A glutamate stands among the mostly nonpolar side chains of a sheet in the target, an FlgO domain-containing protein. That sheet and the loops and helices around it form the site for a 66-residue helical minibinder.

Target sequence: MGRHLQLAKLTFLAAAAMSALVGCQAKLTQPTVLKAPYLTERVWAVVPFANESGVSGVDGSMVADRFISEIEQVDGLRCLPLNRTLAAMKSLGMTGIRDLQQTSTLMRTLQVDGLVLGTVTDWDPYKPLRFGAAIEVISAAEGADRKPIDLKELTMPTADGTTAGSAKLKAEVSQGSRLFDARNHETLDELDRYARGRFDPNSALGAQAYETRIDLFIRFGAYVLTRDLLEQEAARLGVALEGGKAVRPPQ

Starting binder: MNADEVKREVQLQLFFLPFKLRQRQRAKLNAVVDEFADAPDTPDNDRRMRKKLLVVYKEVMYLLSQ

Computed backbone of the complex, before any changes:
Amino acid sequence: MGRHLQLAKLTFLAAAAMSALVGCQAKLTQPTVLKAPYLTERVWAVVPFANESGVSGVDGSMVADRFISEIEQVDGLRCLPLNRTLAAMKSLGMTGIRDLQQTSTLMRTLQVDGLVLGTVTDWDPYKPLRFGAAIEVISAAEGADRKPIDLKELTMPTADGTTAGSAKLKAEVSQGSRLFDARNHETLDELDRYARGRFDPNSALGAQAYETRIDLFIRFGAYVLTRDLLEQEAARLGVALEGGKAVRPPQ
Amino acid sequence: MNADEVKREVQLQLFFLPFKLRQRQRAKLNAVVDEFADAPDTPDNDRRMRKKLLVVYKEVMYLLSQ
Repeated sequence: MGRHLQLAKLTFLAAAAMSALVGCQAKLTQPTVLKAPYLTERVWAVVPFANESGVSGVDGSMVADRFISEIEQVDGLRCLPLNRTLAAMKSLGMTGIRDLQQTSTLMRTLQVDGLVLGTVTDWDPYKPLRFGAAIEVISAAEGADRKPIDLKELTMPTADGTTAGSAKLKAEVSQGSRLFDARNHETLDELDRYARGRFDPNSALGAQAYETRIDLFIRFGAYVLTRDLLEQEAARLGVALEGGKAVRPPQ
Repeated sequence: MNADEVKREVQLQLFFLPFKLRQRQRAKLNAVVDEFADAPDTPDNDRRMRKKLLVVYKEVMYLLSQ
């Protein structure tokens, strides 16, 4: 009688310990996954970043590639590999994106739902690291023939007083801009939260690698800026969706 | 075009400015938006907001032409 009760207690304690260990490990090692606010999965592409940091030698393609890696991990997004975007730009004779027409042409060629364009605004690859960037996503391919506002159009109502029956051209922009400075305690606290579950626990540096390697620091910056974009997209679509339900205006 | 449509057009064109100019013009855009944040949605307020947004738009288009 006592041996059977002891065996049951040991089995229960072992099962409880295993359950607790699995739960703790899952919480401690799993990174936060960003979620897109879209009803269906969307495909984005990222263009090489422009360098406006005042520091020569910034690799805008390397920065774009780190953003692609973070965007691809978002639940509800896919992101094209950089080489596909570069190939399309080459075939179109584009060295950069200078206006809405080029934006729309590239998006159609790539068949993407959004184009991410970025600017490096601050760059210091020596400790303590600094990375400043501004990103914008343009989410409409239908703007290829958009022109600057004609001031005459702004002062005149439509001739029939209604929206014309033609397809409405629409380009929407969400944006984020941040300076990540490894001297800033708030930045380091956010970096630590990001780095949890994103490092080999047996590595010599562990999470500290994110404070010392510019490529990892950019991954952190890309995560934060992608989150900022997605929050803006959610706000934009929430207003358009009216409480989470799609409502189409009468035609 | 209503004020919201002018605002969106300013936002689209801002993207093509160099970053320092973009930030300066975005601050001007945001100041207009903030001025009307609590305003009732009336035709008069729409026209007033639109007029101020057009000033920002003209500046953006001028800067883009340089």

Every structure and outcome here is a model's computed view of the interface, and none is a laboratory measurement. Each trial makes one swap in the parent, the best design so far.

Binder F19, in helix 2, lies against target T121 and A134 and makes a backbone hydrogen bond to E52. What consequence does F19->K have for binding?

Prediction: Binding becomes weaker. The variant has no reliable pose, so its contacts are unknown, but a charged lysine probably suits this patch less well than a flat, nonpolar ring.

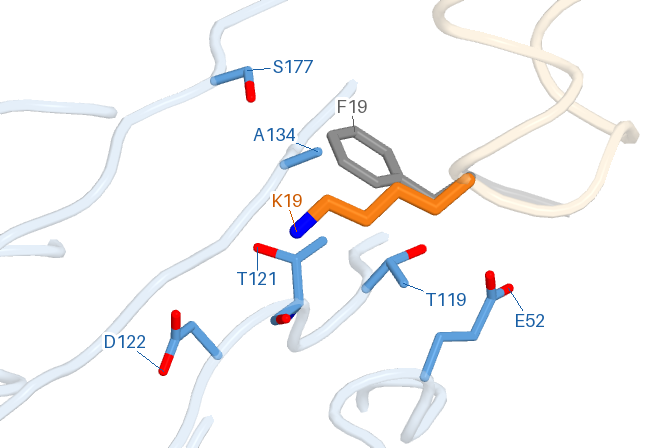
F19->K laid onto the parent's pose near target E52, T121 and A134, with the old side chain gray, the new one orange and target residues blue. Each close-up shows one of several predicted models, with close polar atoms joined by dashes; the discussion ignores those that don't recur across predictions.

Binder M1, in the loop that begins the chain, touches target I149 and L154. What does M1->W do to affinity?

Prediction: It leaves affinity about the same, and the parent stays. Tryptophan rests on target G165 instead, perhaps trading one modest contact for another.

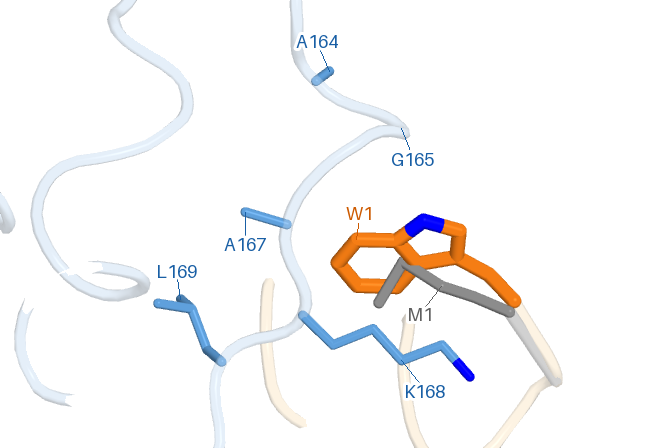
M1->W near target A164, G165 and L169, with the parent laid onto the new pose.

Binder E5, in helix 1, has no lasting contact with the target. Does E5->D damage the interface?

Prediction: No, it likely benefits binding, and D5 is carried forward. Aspartate only grazes target T163, K168 and L169. Elsewhere, binder L12 gains target I138, binder R22 hydrogen bonds to T119, and binder Y57 reaches L154. The shorter acid may help indirectly, by letting the binder settle more closely.

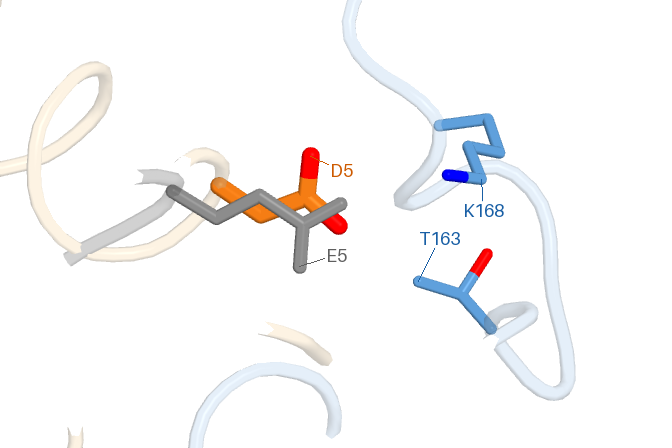
E5->D beside target T163 and K168.

Binder L12, in helix 1, nestles among target L100, I138, A171 and V173. Is the L12->I version a better binder than the parent?

Prediction: No, it is expected to be a poorer binder. Isoleucine keeps target L100, A171 and V173 but misses I138. Binder F16 loses target I97, binder Y57 loses L154, and binder R8 comes near the like charge of K170. Branching next to the backbone probably fits this hollow less well.

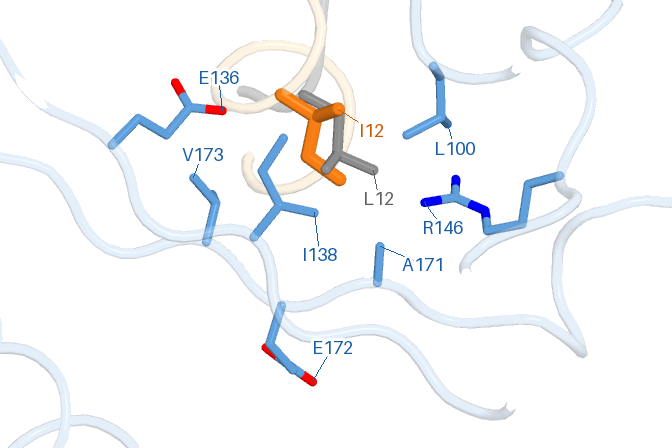
L12->I among target L100, I138, A171 and V173.

Binder E9, in helix 1, leans on target I149 in the parent. Is it correct to say that the E9->M variant outperforms the parent?

Prediction: Yes, it outperforms the parent in modelled binding, and M9 joins D5. The pose shifts, methionine meets target L154, and binder Y57 gives up its contact with that leucine. A flexible, nonpolar chain plausibly suits this greasy region better than an acid does.

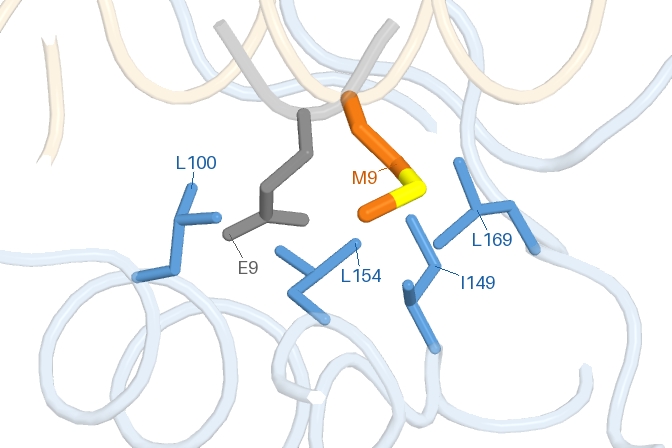
E9->M near target L100, I149 and L154.

Binder R8, in helix 1, forms a salt bridge with target E172 and lies along it and L169, close to the like charge of K168. What consequence does R8->E have for binding?

Prediction: Binding becomes much weaker. The new glutamate sits near target E172, and binder R22 loses a salt bridge with target E52. Turning an attraction into a repulsion is the likely cause.

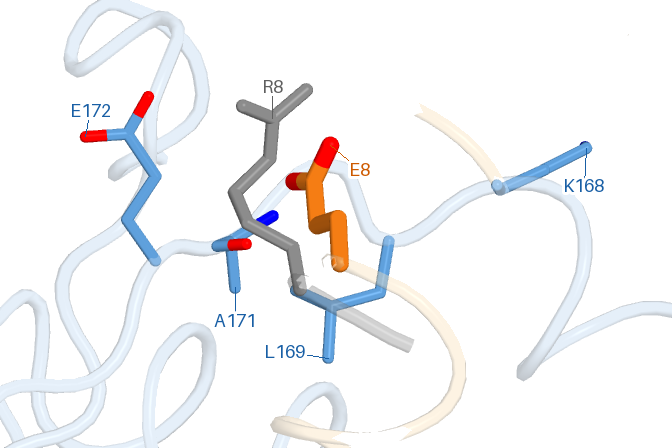
R8->E beside target K168, L169 and E172.

Binder F16, in helix 1, presses against target I97, R98, D99, L100 and L117. What does F16->Q do to affinity?

Prediction: It lowers affinity sharply. No dependable placement of the binder emerges. The phenyl ring probably serves as an anchor, covering a broad surface that a polar, flexible glutamine cannot.

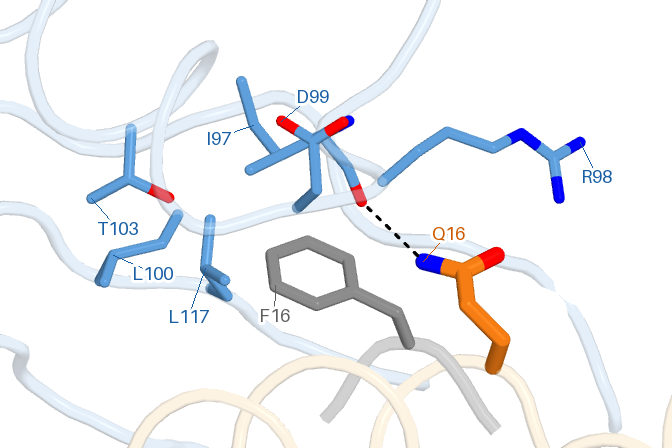
F16->Q among target I97, R98, D99, L100 and L117.

In the present parent, binder L12 touches target L100, I138, L154 and V173. Does L12->W damage the interface?

Prediction: Yes, binding likely suffers badly. Tryptophan still reaches target L100, I138 and V173, but not L154. The pose moves, and binder Q13 loses target L100. Since isoleucine also falls short, this spot seems to select for leucine's shape, with the bulky indole pushing the helix out of place.

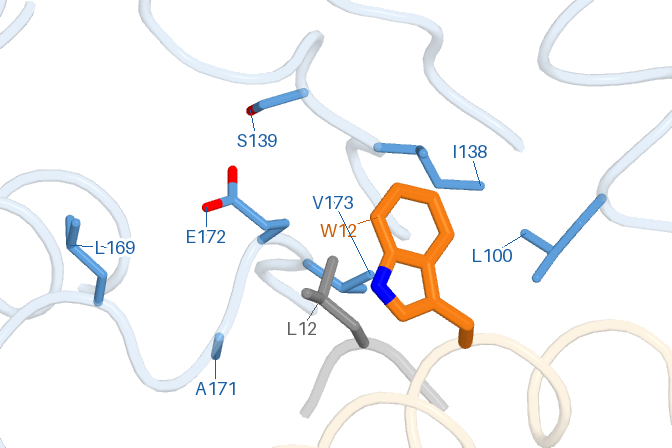
L12->W among target L100, I138 and V173.

Binder R8 pairs with target E172 and rests on L169. Is the R8->Y version a better binder than the parent?

Prediction: No, it is expected to be a far poorer binder. Tyrosine lies against target E172 but cannot form a salt bridge. Binder Q13 loses target L100, and binder R22 loses its pairing with E52. A neutral replacement also does harm, which suggests that the positive charge itself matters.

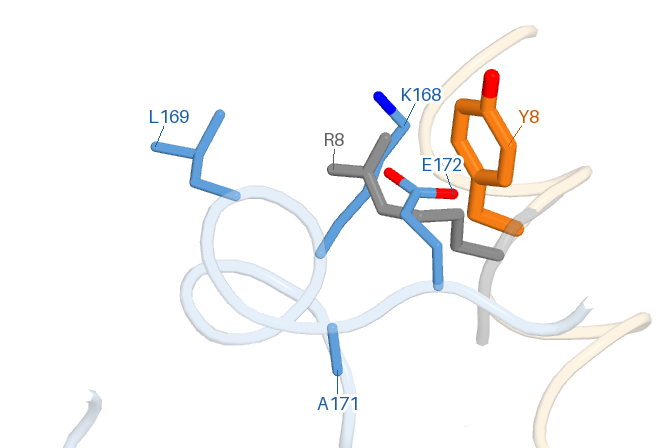
R8->Y near target L169, A171 and E172.

R8->N puts a small amide in place of the same binder arginine, the partner of target E172 and L169. Is it correct to say that this variant outperforms the parent?

Prediction: No, it underperforms, though less severely than the glutamate and tyrosine versions. In a shifted pose, asparagine touches target E172 and hydrogen bonds to the backbone of A171. That bond may partly offset the missing salt bridge.

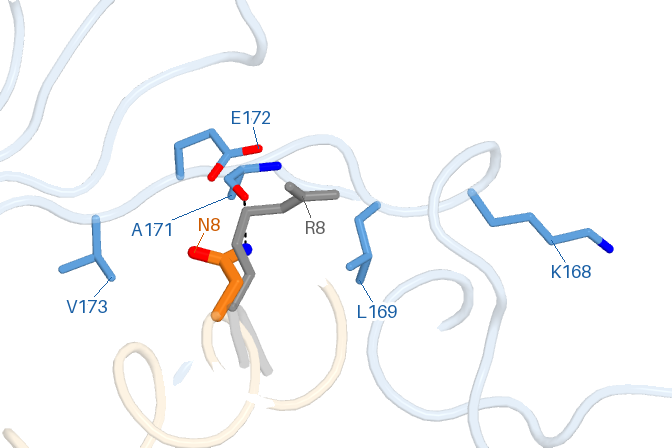
R8->N beside target A171, E172 and V173.

Binder F19 still covers target T121 and A134, with its backbone hydrogen bond to E52. What consequence does F19->R have for binding?

Prediction: Binding becomes much weaker. As with lysine, the binder cannot be placed with any certainty. Both results suggest that a long, positively charged side chain is a poor substitute for the ring on this part of the sheet.

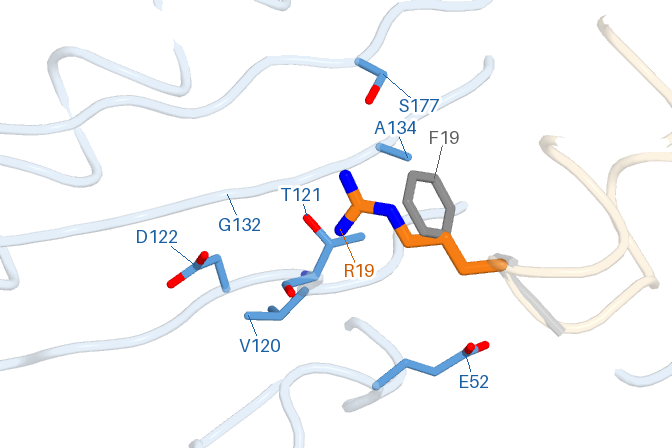
F19->R laid onto the parent's pose near target E52, T121, A134 and S177.

Binder K51, in helix 3, makes no consistent contact with the target. What does K51->H do to affinity?

Prediction: It leaves affinity essentially unchanged, and the parent keeps its lysine. Histidine does not engage the target either, which probably explains the indifference.

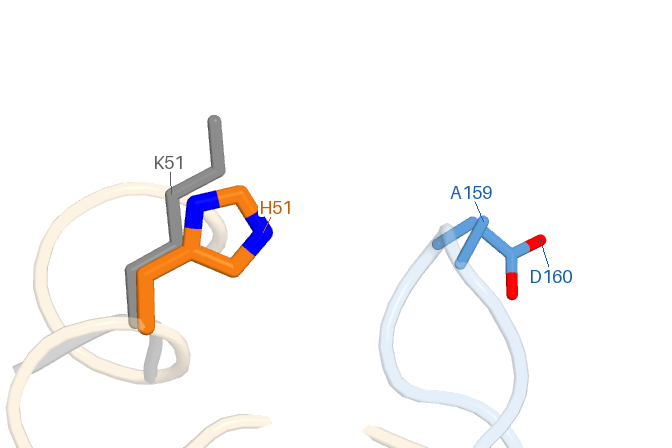
K51->H with target A159 and D160.

Binder F15, in helix 1, lies over target L117, G118 and E136. Does F15->P damage the interface?

Prediction: No, it likely benefits binding, and P15 joins D5 and M9. Proline touches only target E136. Binder R22 switches its salt bridge from target E52 to E136 and binder F19 gains S177, while binder L12 loses I138. Proline usually strains a helix, but near the passage from helix 1 to helix 2 it may support a bend, and removing the ring may let R22 reach the glutamate.

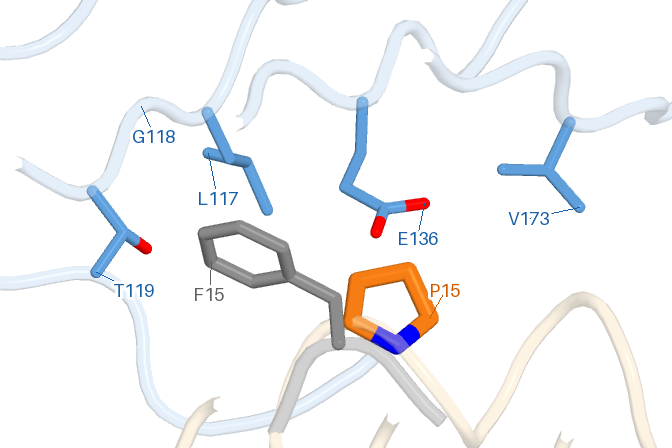
F15->P over target L117, G118 and E136.

Binder D44, in helix 3, has no regular partner on the target. Is the D44->E version a better binder than the parent?

Prediction: No, they are on par, so the swap is not kept. Glutamate retains the charge and likewise finds no partner, so its extra length presumably matters little.

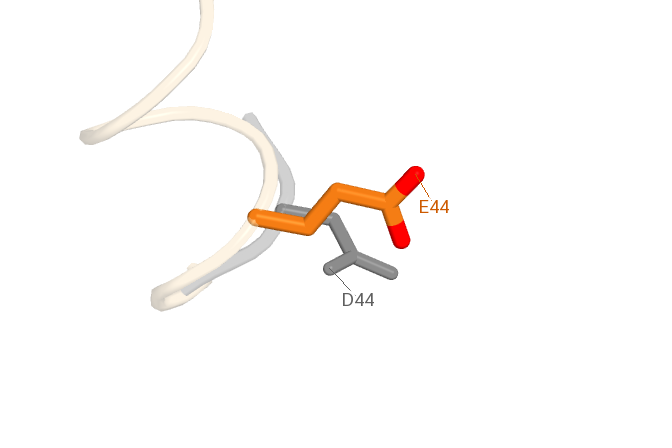
D44->E, with no target residue close enough to be drawn.

Binder P15 touches target E136 alone. Is it correct to say that the P15->H variant outperforms the parent?

Prediction: No, it underperforms in modelled binding. Histidine contacts target L117 and E136 and hydrogen bonds to the latter. Binder L12 regains target I138 but loses A171, binder R22 pairs with E52 again, and binder F19 loses S177. Histidine's own contacts do not explain the drop. A larger ring may partly restore the arrangement seen with phenylalanine.

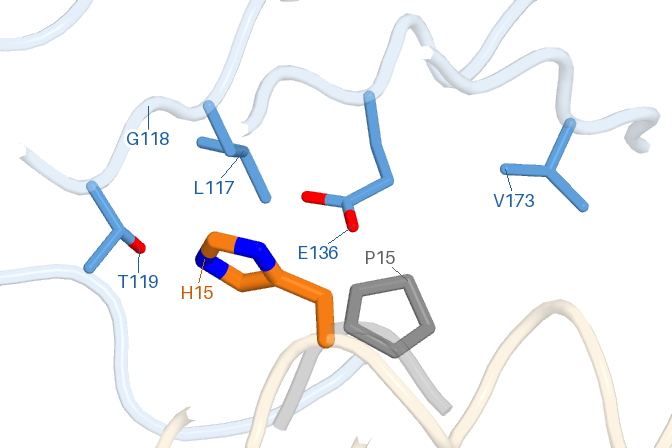
P15->H near target L117, T119 and E136.

Binder F16 remains against target I97, R98, D99, L100 and L117. What consequence does F16->Y have for binding?

Prediction: Binding becomes much weaker. The variant yields no trustworthy pose, although tyrosine adds only a hydroxyl. There may be no room for that group, or no partner to repay its burial. Together with the glutamine result, this points to a site that tolerates polar groups poorly.

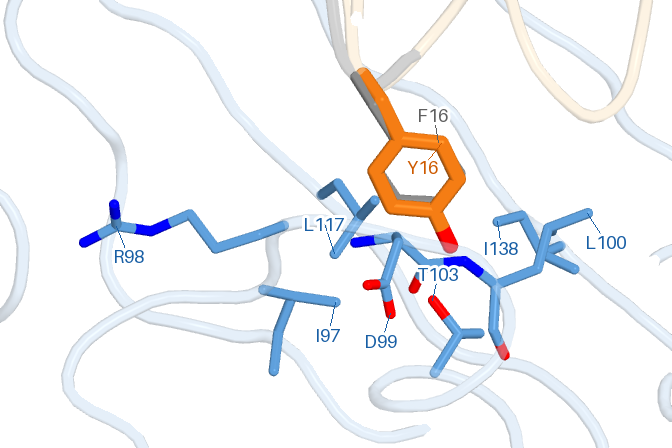
F16->Y laid onto the parent's pose among target I97, L100, T103 and L117.

The best design overall is E5->D/E9->M/F15->P. It is predicted to bind far better than the start, and its interface is modelled with confidence.

Final binder: MNADDVKRMVQLQLPFLPFKLRQRQRAKLNAVVDEFADAPDTPDNDRRMRKKLLVVYKEVMYLLSQ

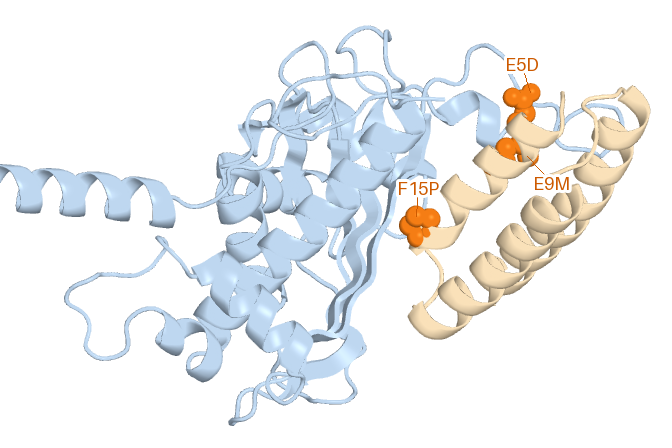
The whole final complex, with the target pale blue, the binder pale orange and the side chains changed by E5->D/E9->M/F15->P as orange spheres.

What does this target want from a binder? The predictions favor a nonpolar core presented by helices 1 and 2. Binder F16 lies against target I97 through L100 and L117, binder F19 covers T121, A134 and S177, and binder L12 fits among L100, L169, A171 and V173. Methionine at binder position 9 extends this surface to target L154.

Around that core, the favored design meets the target's acids with arginines. Binder R8 pairs with target E172, and every replacement tried lowers predicted binding. Binder R22 and R26 pair with target E136, though no swap tests them directly. The predictions also prefer a compact proline to either aromatic residue tried at binder position 15, and aspartate to glutamate at position 5. The swaps at binder positions 1, 44 and 51 make little difference.

The binder changes that the predictions disfavor are a polar group at position 16, a positive charge at 19, a bulkier or differently branched side chain at 12, and loss of the arginine at 8.